The target is a DUF4242 domain-containing protein from Halobacteria.

Target sequence: MTDQDLIDFGIWRRMNEDVTTEEAKRDALEASQGAIAELREEGLEVEWVRTDVLEDPDDDTDCAYCHYRASSEEVIREHSERAGLPVTELTRMDDQFDRSDLE

Starting antibody Fv, numbered sequentially along each chain: VH: QVHLVQSGSELKKPGASVKVSCKASGYTFTLSSVKWVRQAPGQGLEWMGWIHPVLGKIAYAQGFTGRFVFSLDTSVDTAFLEISSLKTEDTGIYYCATRLHYNFFSKSSSPYYSEVWGRGTLVTVSS VL: QSVLTQPPSASGTPGQSVNISCSGSSSNIGSNYVYWYQQLPGTAPKLLIYRDKYRPSGVPDRFSGSKSDTSASLAISGLRSEDEADYYCATFDSNIKQMLFGGGTKLTVL

Co-folded model of the target and the binder:
Amino acid sequence: MTDQDLIDFGIWRRMNEDVTTEEAKRDALEASQGAIAELREEGLEVEWVRTDVLEDPDDDTDCAYCHYRASSEEVIREHSERAGLPVTELTRMDDQFDRSDLE
Amino acid sequence: QVHLVQSGSELKKPGASVKVSCKASGYTFTLSSVKWVRQAPGQGLEWMGWIHPVLGKIAYAQGFTGRFVFSLDTSVDTAFLEISSLKTEDTGIYYCATRLHYNFFSKSSSPYYSEVWGRGTLVTVSS
Amino acid sequence: QSVLTQPPSASGTPGQSVNISCSGSSSNIGSNYVYWYQQLPGTAPKLLIYRDKYRPSGVPDRFSGSKSDTSASLAISGLRSEDEADYYCATFDSNIKQMLFGGGTKLTVL
């Protein structure tokens, strides 16, 4: 399977009340990478691209916006389940642009 | 409490078939794959492969692509291993196992791996 | 065929430390997480170490795993008589796309 077969997904995660510390970020990343490895052992590719941690103005907890690549939405949900990460909303990403596109 | 309960010992003659069951309880059966492992008498462990209830995937390791069939019945949370055309070299203990990444009974601060094994089913194939 | 090589036996006395090695290749240990299993006589295997170095809940910290290049090691400090068991390493091999077990190491505590 190549990167050309993977679809980009955006995942909103309303986290628990736990404060996101460096230790908590490391634990979450290790859980995510472990789930990725297990899925690869089952022939499914998942790629983590980026996570932005955001403050939720309506709640005591942080939110995360994650960018992942996988072959399907079902694979993304399976990854999140194995990693113990909540899925509040999951959307296929259409397009992106950034500062480099201004030049 | 998570359990994998395997069916009892089997004594078979060469050429017969056997179907080993592995009943899961204490977790949502569809969340993880069921793995099968063989151990011949006095020998080490061999991965046979796995089956995943939701993702619809089955994988057989080298040497297990013929007479060995994994299946599921999700209505009773049970995985099955069927071995056809039994040979004496099929004698051994057959384990089912599943990996759980988090403790579903506690949302502690750190994720945990948990791996649950059945007690094994002895299959003896002799003339 | 890709093979994970372990010494067939190891031994120690109570209170000592022992290491059990597992040698593989770039397509297995060198690229993938290593798992360690303990199998007490007459029982099913038990996961002892996952993802190279982490312990599941309930596994004492005298068990530790490490990995360098294409080799992995299980270290057992403060050896006890109940540690007498067979130990297996396991990892995924990216070339044949399947899990492998090492041949196993019988640990004797005397």

The structures and effects on binding described here are a prediction model's presumably reasonable guesses, and none was measured.

Trial 1 combined H:R99K/L:Y33H/L:F92M (H: and L: mark the binder's heavy and light chains; unprefixed residues are the target's). H:R99, in CDR-H3, formed salt bridges with helical E38 and E41. L:Y33, in CDR-L1, lay against A37, and L:F92, in CDR-L3, against E41. The swaps were predicted to destabilize the complex, and no reliable pose emerged. Lysine keeps the charge but may span two carboxylates less well than arginine.

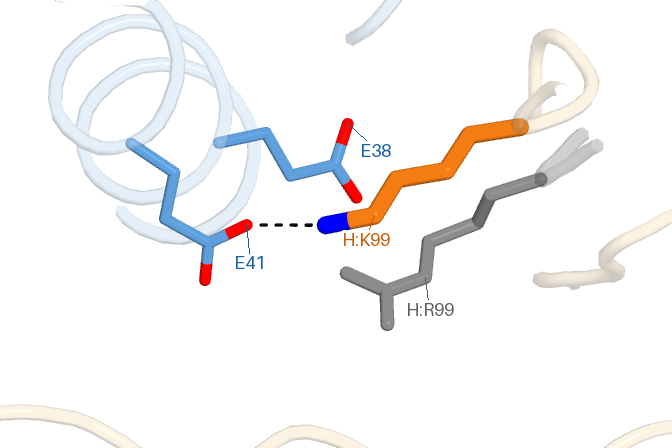
H:R99K near target E38 and E41, with the old side chain gray, the new one orange and target residues blue. Throughout, dashed lines are the polar contacts of just the one model drawn; some don't hold up in repeat predictions, and the text doesn't count them.

Trial 2 made H:F104Q/L:Y35K. H:F104, in CDR-H3, had no consistent contact, while L:Y35 hydrogen-bonded to E41. The predicted effect was negative, leaving the binder's placement uncertain. Lysine's charge suits glutamate, but it may not reproduce the bond from a rigidly held hydroxyl.

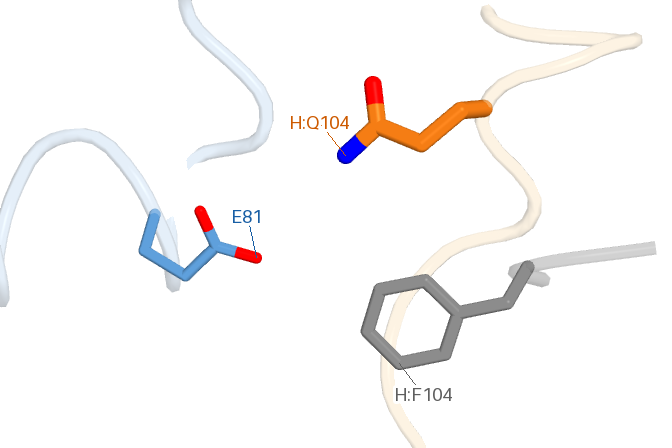
H:F104Q laid onto the parent's pose, with target E81.

In trial 3, H:Y102N/L:F92L/L:M99V replaced a CDR-H3 tyrosine that grazed R82, A83 and G84, and two CDR-L3 residues resting on E41. The modelled interface was about as good as before, so the parent stayed. Both new aliphatic residues still met E41, L:L92 also reached R40, and H:N102 only brushed R82. The nonpolar stem of E41 seemed to accept various hydrophobic neighbors.

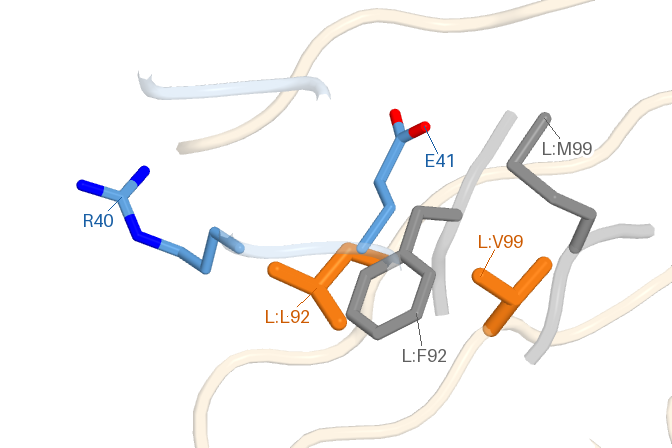
L:F92L/L:M99V with target R40 and E41.

Trial 4, L:Y33R/L:Y35E, put charges in place of the tyrosines touching A37 and E41. This was computed to be unfavorable, with no dependable pose. A carboxylate facing E41 would probably repel it, and alanine offers arginine no polar side chain.

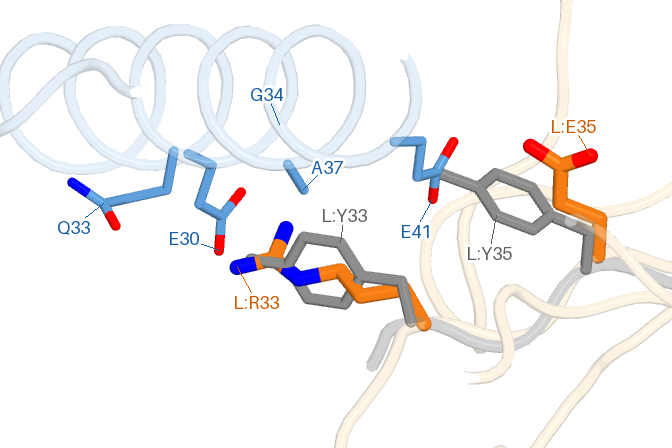
L:Y33R/L:Y35E with target E30, Q33, G34, A37 and E41.

Trial 5 introduced H:L55Y/H:P111S/L:R51K. H:L55, in CDR-H2, nestled against L44, E74 and E78, H:P111 in CDR-H3 had no regular partner, and L:R51 in CDR-L2 hydrogen-bonded to the backbone of E30. The modelled interface deteriorated, and the binder could not be placed with confidence. Tyrosine may have crowded the leucine's site, or losing proline may have loosened the loop.

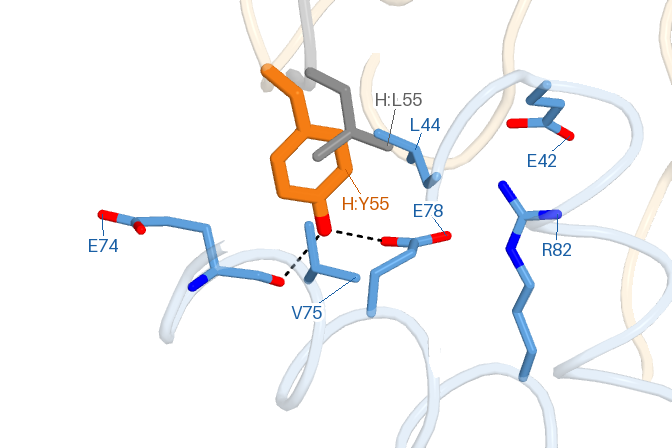
H:L55Y among target E42, L44, E74, V75, E78 and R82.

Trial 6 was H:S33H/H:W50S/L:M99H. H:S33, in CDR-H1, hydrogen-bonded to E42, H:W50 in CDR-H2 packed against that same glutamate, and L:M99 touched E41. The set was predicted to destabilize the complex and gave no trustworthy pose. Removing the broad indole while enlarging the serine plausibly spoiled the fit around E42.

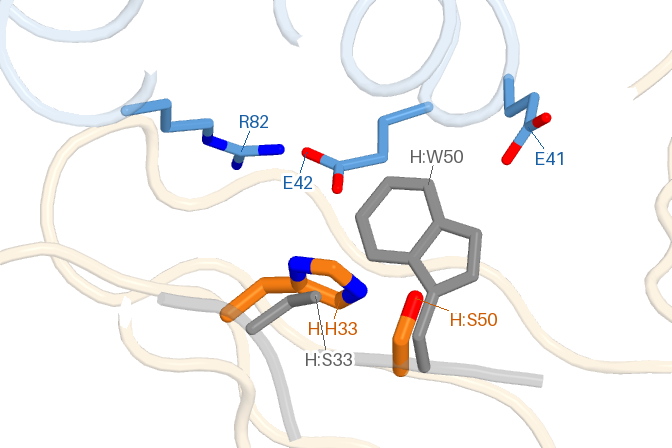
H:S33H/H:W50S with target E41, E42 and R82.

In trial 7, H:R99L/L:M99G replaced the arginine bridging E38 and E41 and the methionine beside E41. The predicted effect was negative, and the pose was unresolved. Leucine cannot form salt bridges and glycine has no side chain to pack, so E41 probably lost support from both chains.

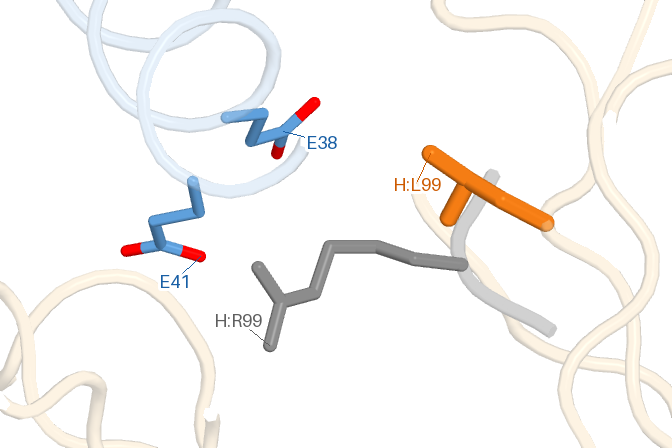
H:R99L with target E38 and E41.

Trial 8, L:Y33L/L:F92A, shrank the aromatics lying on A37 and E41. It was computed to be roughly neutral and was not kept. Both contacts survived in a shifted pose, and the L:L33 backbone hydrogen-bonded to E41. H:Y113 gained a bond to E38, perhaps offsetting the loss of others, including the salt bridge from H:R99 to E38.

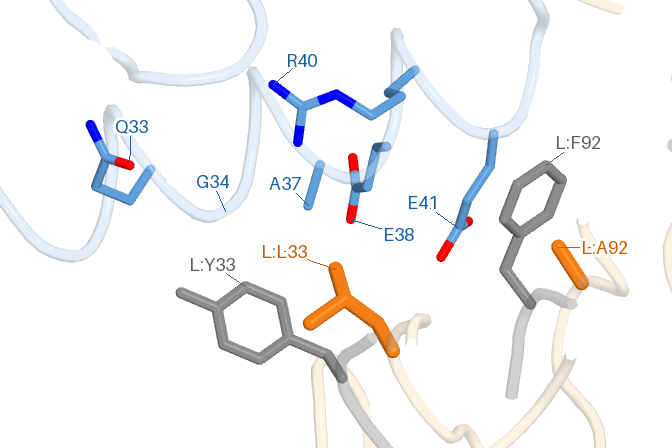
L:Y33L/L:F92A with target Q33, G34, A37, E38, R40 and E41.

Trial 9 changed the same neighbors of A37 and E41 with L:Y33R/L:F92S. The modelled interface deteriorated, and no convincing pose was found. Since leucine and alanine had been tolerated here, polarity may have mattered more than the loss of the rings.

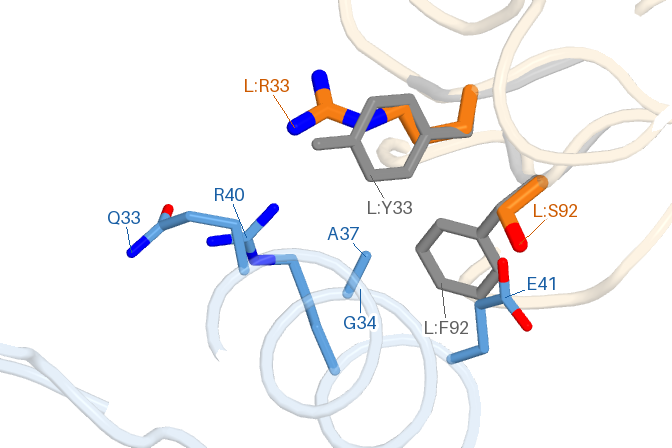
L:Y33R/L:F92S laid onto the parent's pose, with target Q33, G34, A37, R40 and E41.

Trial 10 replaced three tyrosines through H:Y113F/L:Y33F/L:Y35R. The first, in CDR-H3, lacked a steady partner, and the others met A37 and E41. The combination was computed to be unfavorable, with an uncertain pose. The phenylalanine swaps removed only hydroxyls, so suspicion fell on L:Y35R, though it was not tested alone.

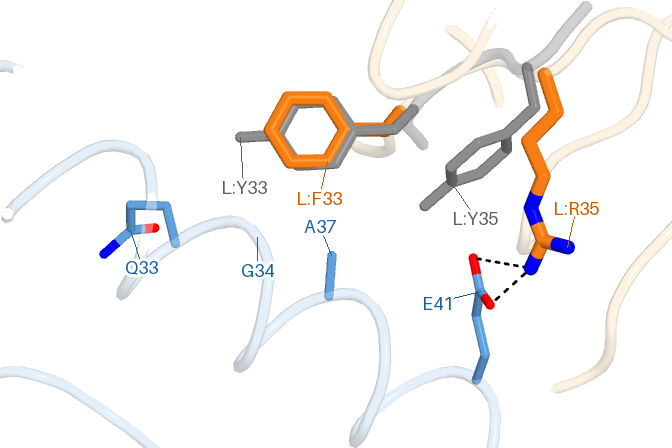
L:Y33F/L:Y35R with target Q33, G34, A37 and E41.

Trial 11 made H:V54G/H:P111Y/L:Y33H. Of the old residues, only L:Y33 consistently touched the target, at A37. The swaps were predicted to destabilize the complex, and the binder had no well-defined placement. Contacts explained little here, although adding glycine and removing proline could have made CDR-H2 and CDR-H3 floppier.

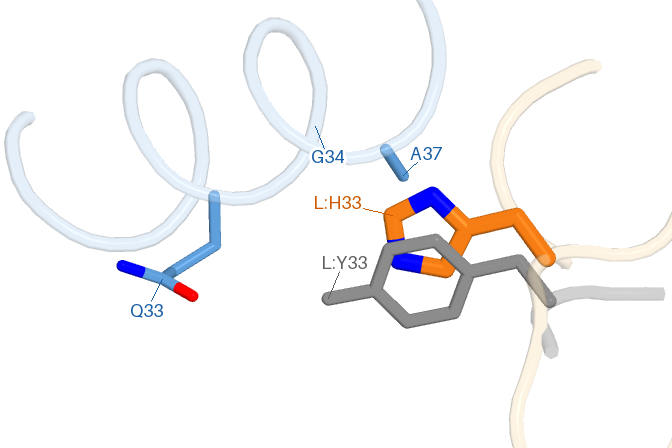
L:Y33H with target Q33, G34 and A37.

Trial 12 paired H:F104T/L:Y54K. The phenylalanine had no lasting contact, and the CDR-L2 tyrosine only skimmed E30. The modelled interface improved, and this design became the parent. L:K54 formed a salt bridge with E30, while H:T104 just brushed G84 and H:H52 lost its hydrogen bonds to E78 and R82. The new charge pair was the likeliest benefit, though neither swap was isolated.

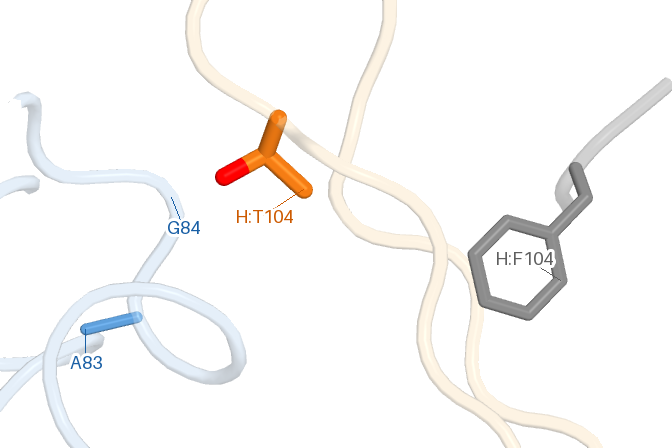
H:F104T with target A83 and G84, the old binder laid onto the new pose.

Trial 13, H:R99L/L:Y35W, altered two partners of E41, one making a salt bridge and the other a hydrogen bond. The predicted effect was strongly negative, with no credible pose. Leucine removed the countercharge, and the bulkier tryptophan probably could not place a donor where the hydroxyl had been.

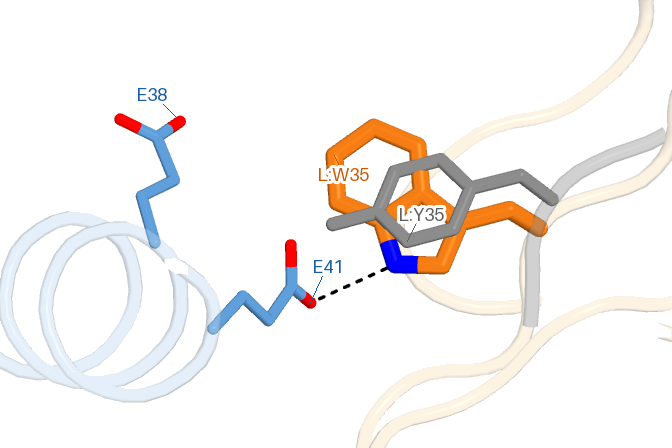
L:Y35W with target E38 and E41.

Trial 14 brought in H:H52T/H:K57N/H:H101Y. In CDR-H2, H:H52 grazed E42 and R82, and H:K57 lay on L44. In CDR-H3, H:H101 packed against E38 and R82, hydrogen-bonding to the former. The set was predicted to stabilize the complex and was carried forward. H:T52 hydrogen-bonded to E42, H:N57 to its backbone, and H:Y101 to R82, with the packing at 57 and 101 preserved. These neutral polar contacts apparently outweighed a lost salt bridge between H:K35 and E42.

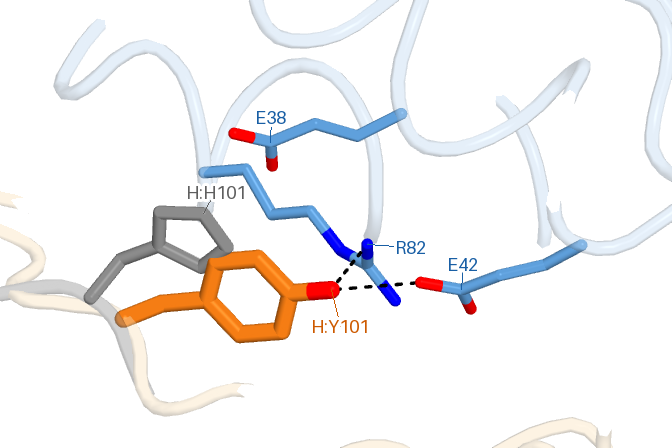
H:H101Y with target E38, E42 and R82.

Trial 15 was H:S33Q/H:N103Y/L:Y33L. H:S33 hydrogen-bonded to E42, H:N103 in CDR-H3 did so to E81, and L:Y33 rested on A37. The modelled interface deteriorated sharply. H:Q33 still touched E42, H:Y103 packed on G84, and L:L33 kept A37, but both hydrogen bonds were gone, as was CDR-H2's packing on E78. With L:Y33L tolerated earlier, the enlarged heavy-chain residues were the likelier cause.

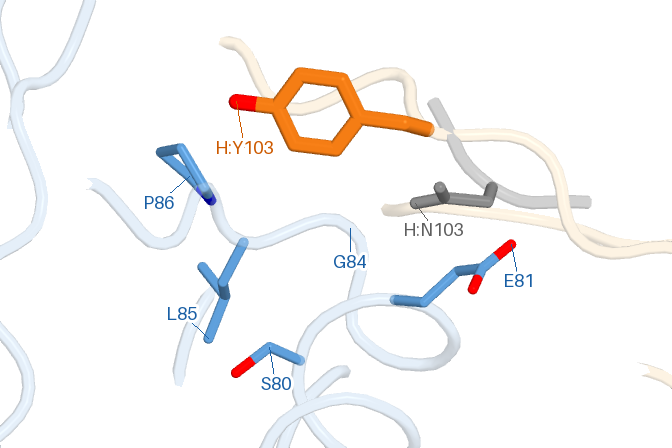
H:N103Y with target S80, E81, G84, L85 and P86.

Trial 16 combined H:F29Y/L:F92W/L:M99I. H:F29, in CDR-H1, had no steady target contact, L:F92 lay against R40 and E41, and L:M99 against E41. The swaps were computed to be favorable, giving a new parent. Each position kept its contacts, or lack of them, but the pose shifted. H:S33 gained a bond to R82 and H:V54 reached L44 and E74, while H:T52 lost its bond to E42. The wider indole and branched isoleucine may have seated E41 more snugly.

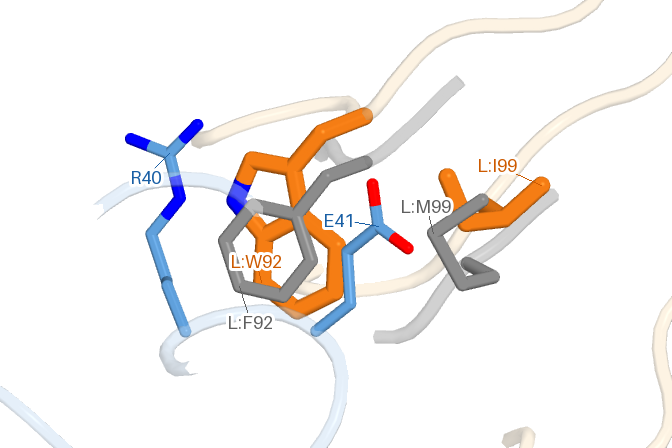
L:F92W/L:M99I with target R40 and E41.

Trial 17 made H:T52R/H:A59G/H:P111R. H:T52 lightly touched E42, L44 and R82, H:A59 in CDR-H2 packed on E42, and H:P111 lay on A83 and G84. The predicted effect was strongly negative. H:R52 formed a salt bridge with E42 and H:R111 bonded to the A83 backbone, but H:G59 lost contact. The pose moved, parting H:V54 from L44 and E74 and H:S33 from R82. The long arginines may have bought polar bonds at the expense of fit.

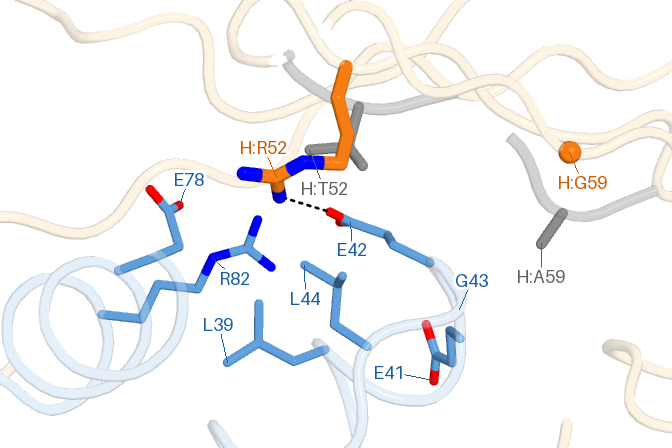
H:T52R/H:A59G with target L39, E41, E42, G43, L44, E78 and R82.

Trial 18 introduced H:S110L/L:W92Q/L:I99R. H:S110, in CDR-H3, hydrogen-bonded to D27, L:W92 covered R40 and E41, and L:I99 met E41. The swaps were predicted to destabilize the complex greatly. L:R99 made a salt bridge with E41, but L:Q92 no longer reached R40 and H:L110 lost D27. The added charge pair seemingly could not repay the lost packing and hydrogen bond.

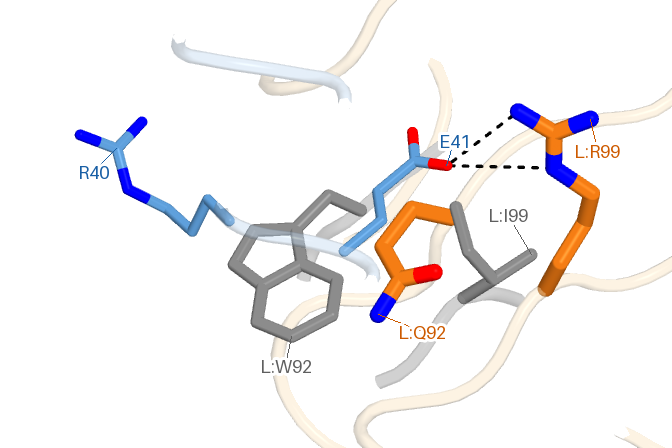
L:W92Q/L:I99R with target R40 and E41.

The best design came from trial 16 and carried H:F29Y/H:H52T/H:K57N/H:H101Y/H:F104T/L:Y54K/L:F92W/L:M99I. It had a confidently modelled interface and was predicted to be far more favorable than the start.

Final sequence: VH: QVHLVQSGSELKKPGASVKVSCKASGYTYTLSSVKWVRQAPGQGLEWMGWITPVLGNIAYAQGFTGRFVFSLDTSVDTAFLEISSLKTEDTGIYYCATRLYYNTFSKSSSPYYSEVWGRGTLVTVSS VL: QSVLTQPPSASGTPGQSVNISCSGSSSNIGSNYVYWYQQLPGTAPKLLIYRDKKRPSGVPDRFSGSKSDTSASLAISGLRSEDEADYYCATWDSNIKQILFGGGTKLTVL

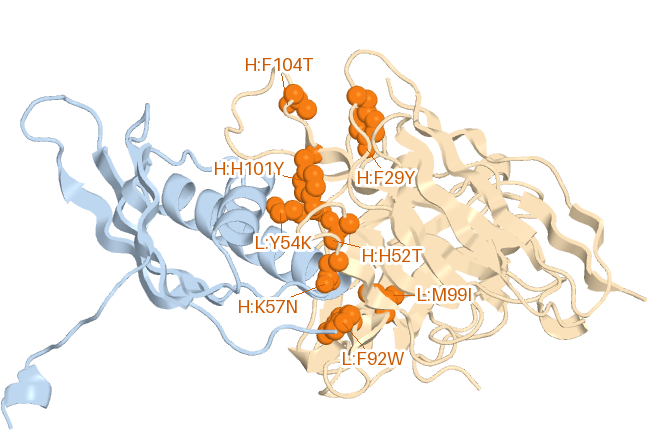
The final complex, with the target pale blue, the binder pale orange and side chains differing from the start as orange spheres.

Because swaps always came in groups, advice on single positions is inference. The predictions favor a binder centered on the acidic helix face of E38, E41 and E42. That means arginine at H:99 for charge pairing, tyrosine at L:35 to hydrogen-bond with E41, and hydrophobic residues at L:92 and L:99, best as tryptophan and isoleucine. Around E42 they favor the broad H:W50 and compact polar residues at H:33, H:52 and H:57. Further out, they favor H:Y101 against E38 and R82, aliphatic H:V54 and H:L55 near E74 and V75, and L:Y33 over A37. H:P111 on A83 and G84, H:S110 at D27 and lysine at L:54 for E30 complete the interface.

The predictions argue against replacing H:R99 or L:Y35, enlarging H:S33, or making the CDR-L3 contacts polar. Positive charge accompanied a predicted gain at E30, where it replaced a marginal contact, but designs that forced it into the close packing around E41 and E42 fared worse even when salt bridges formed.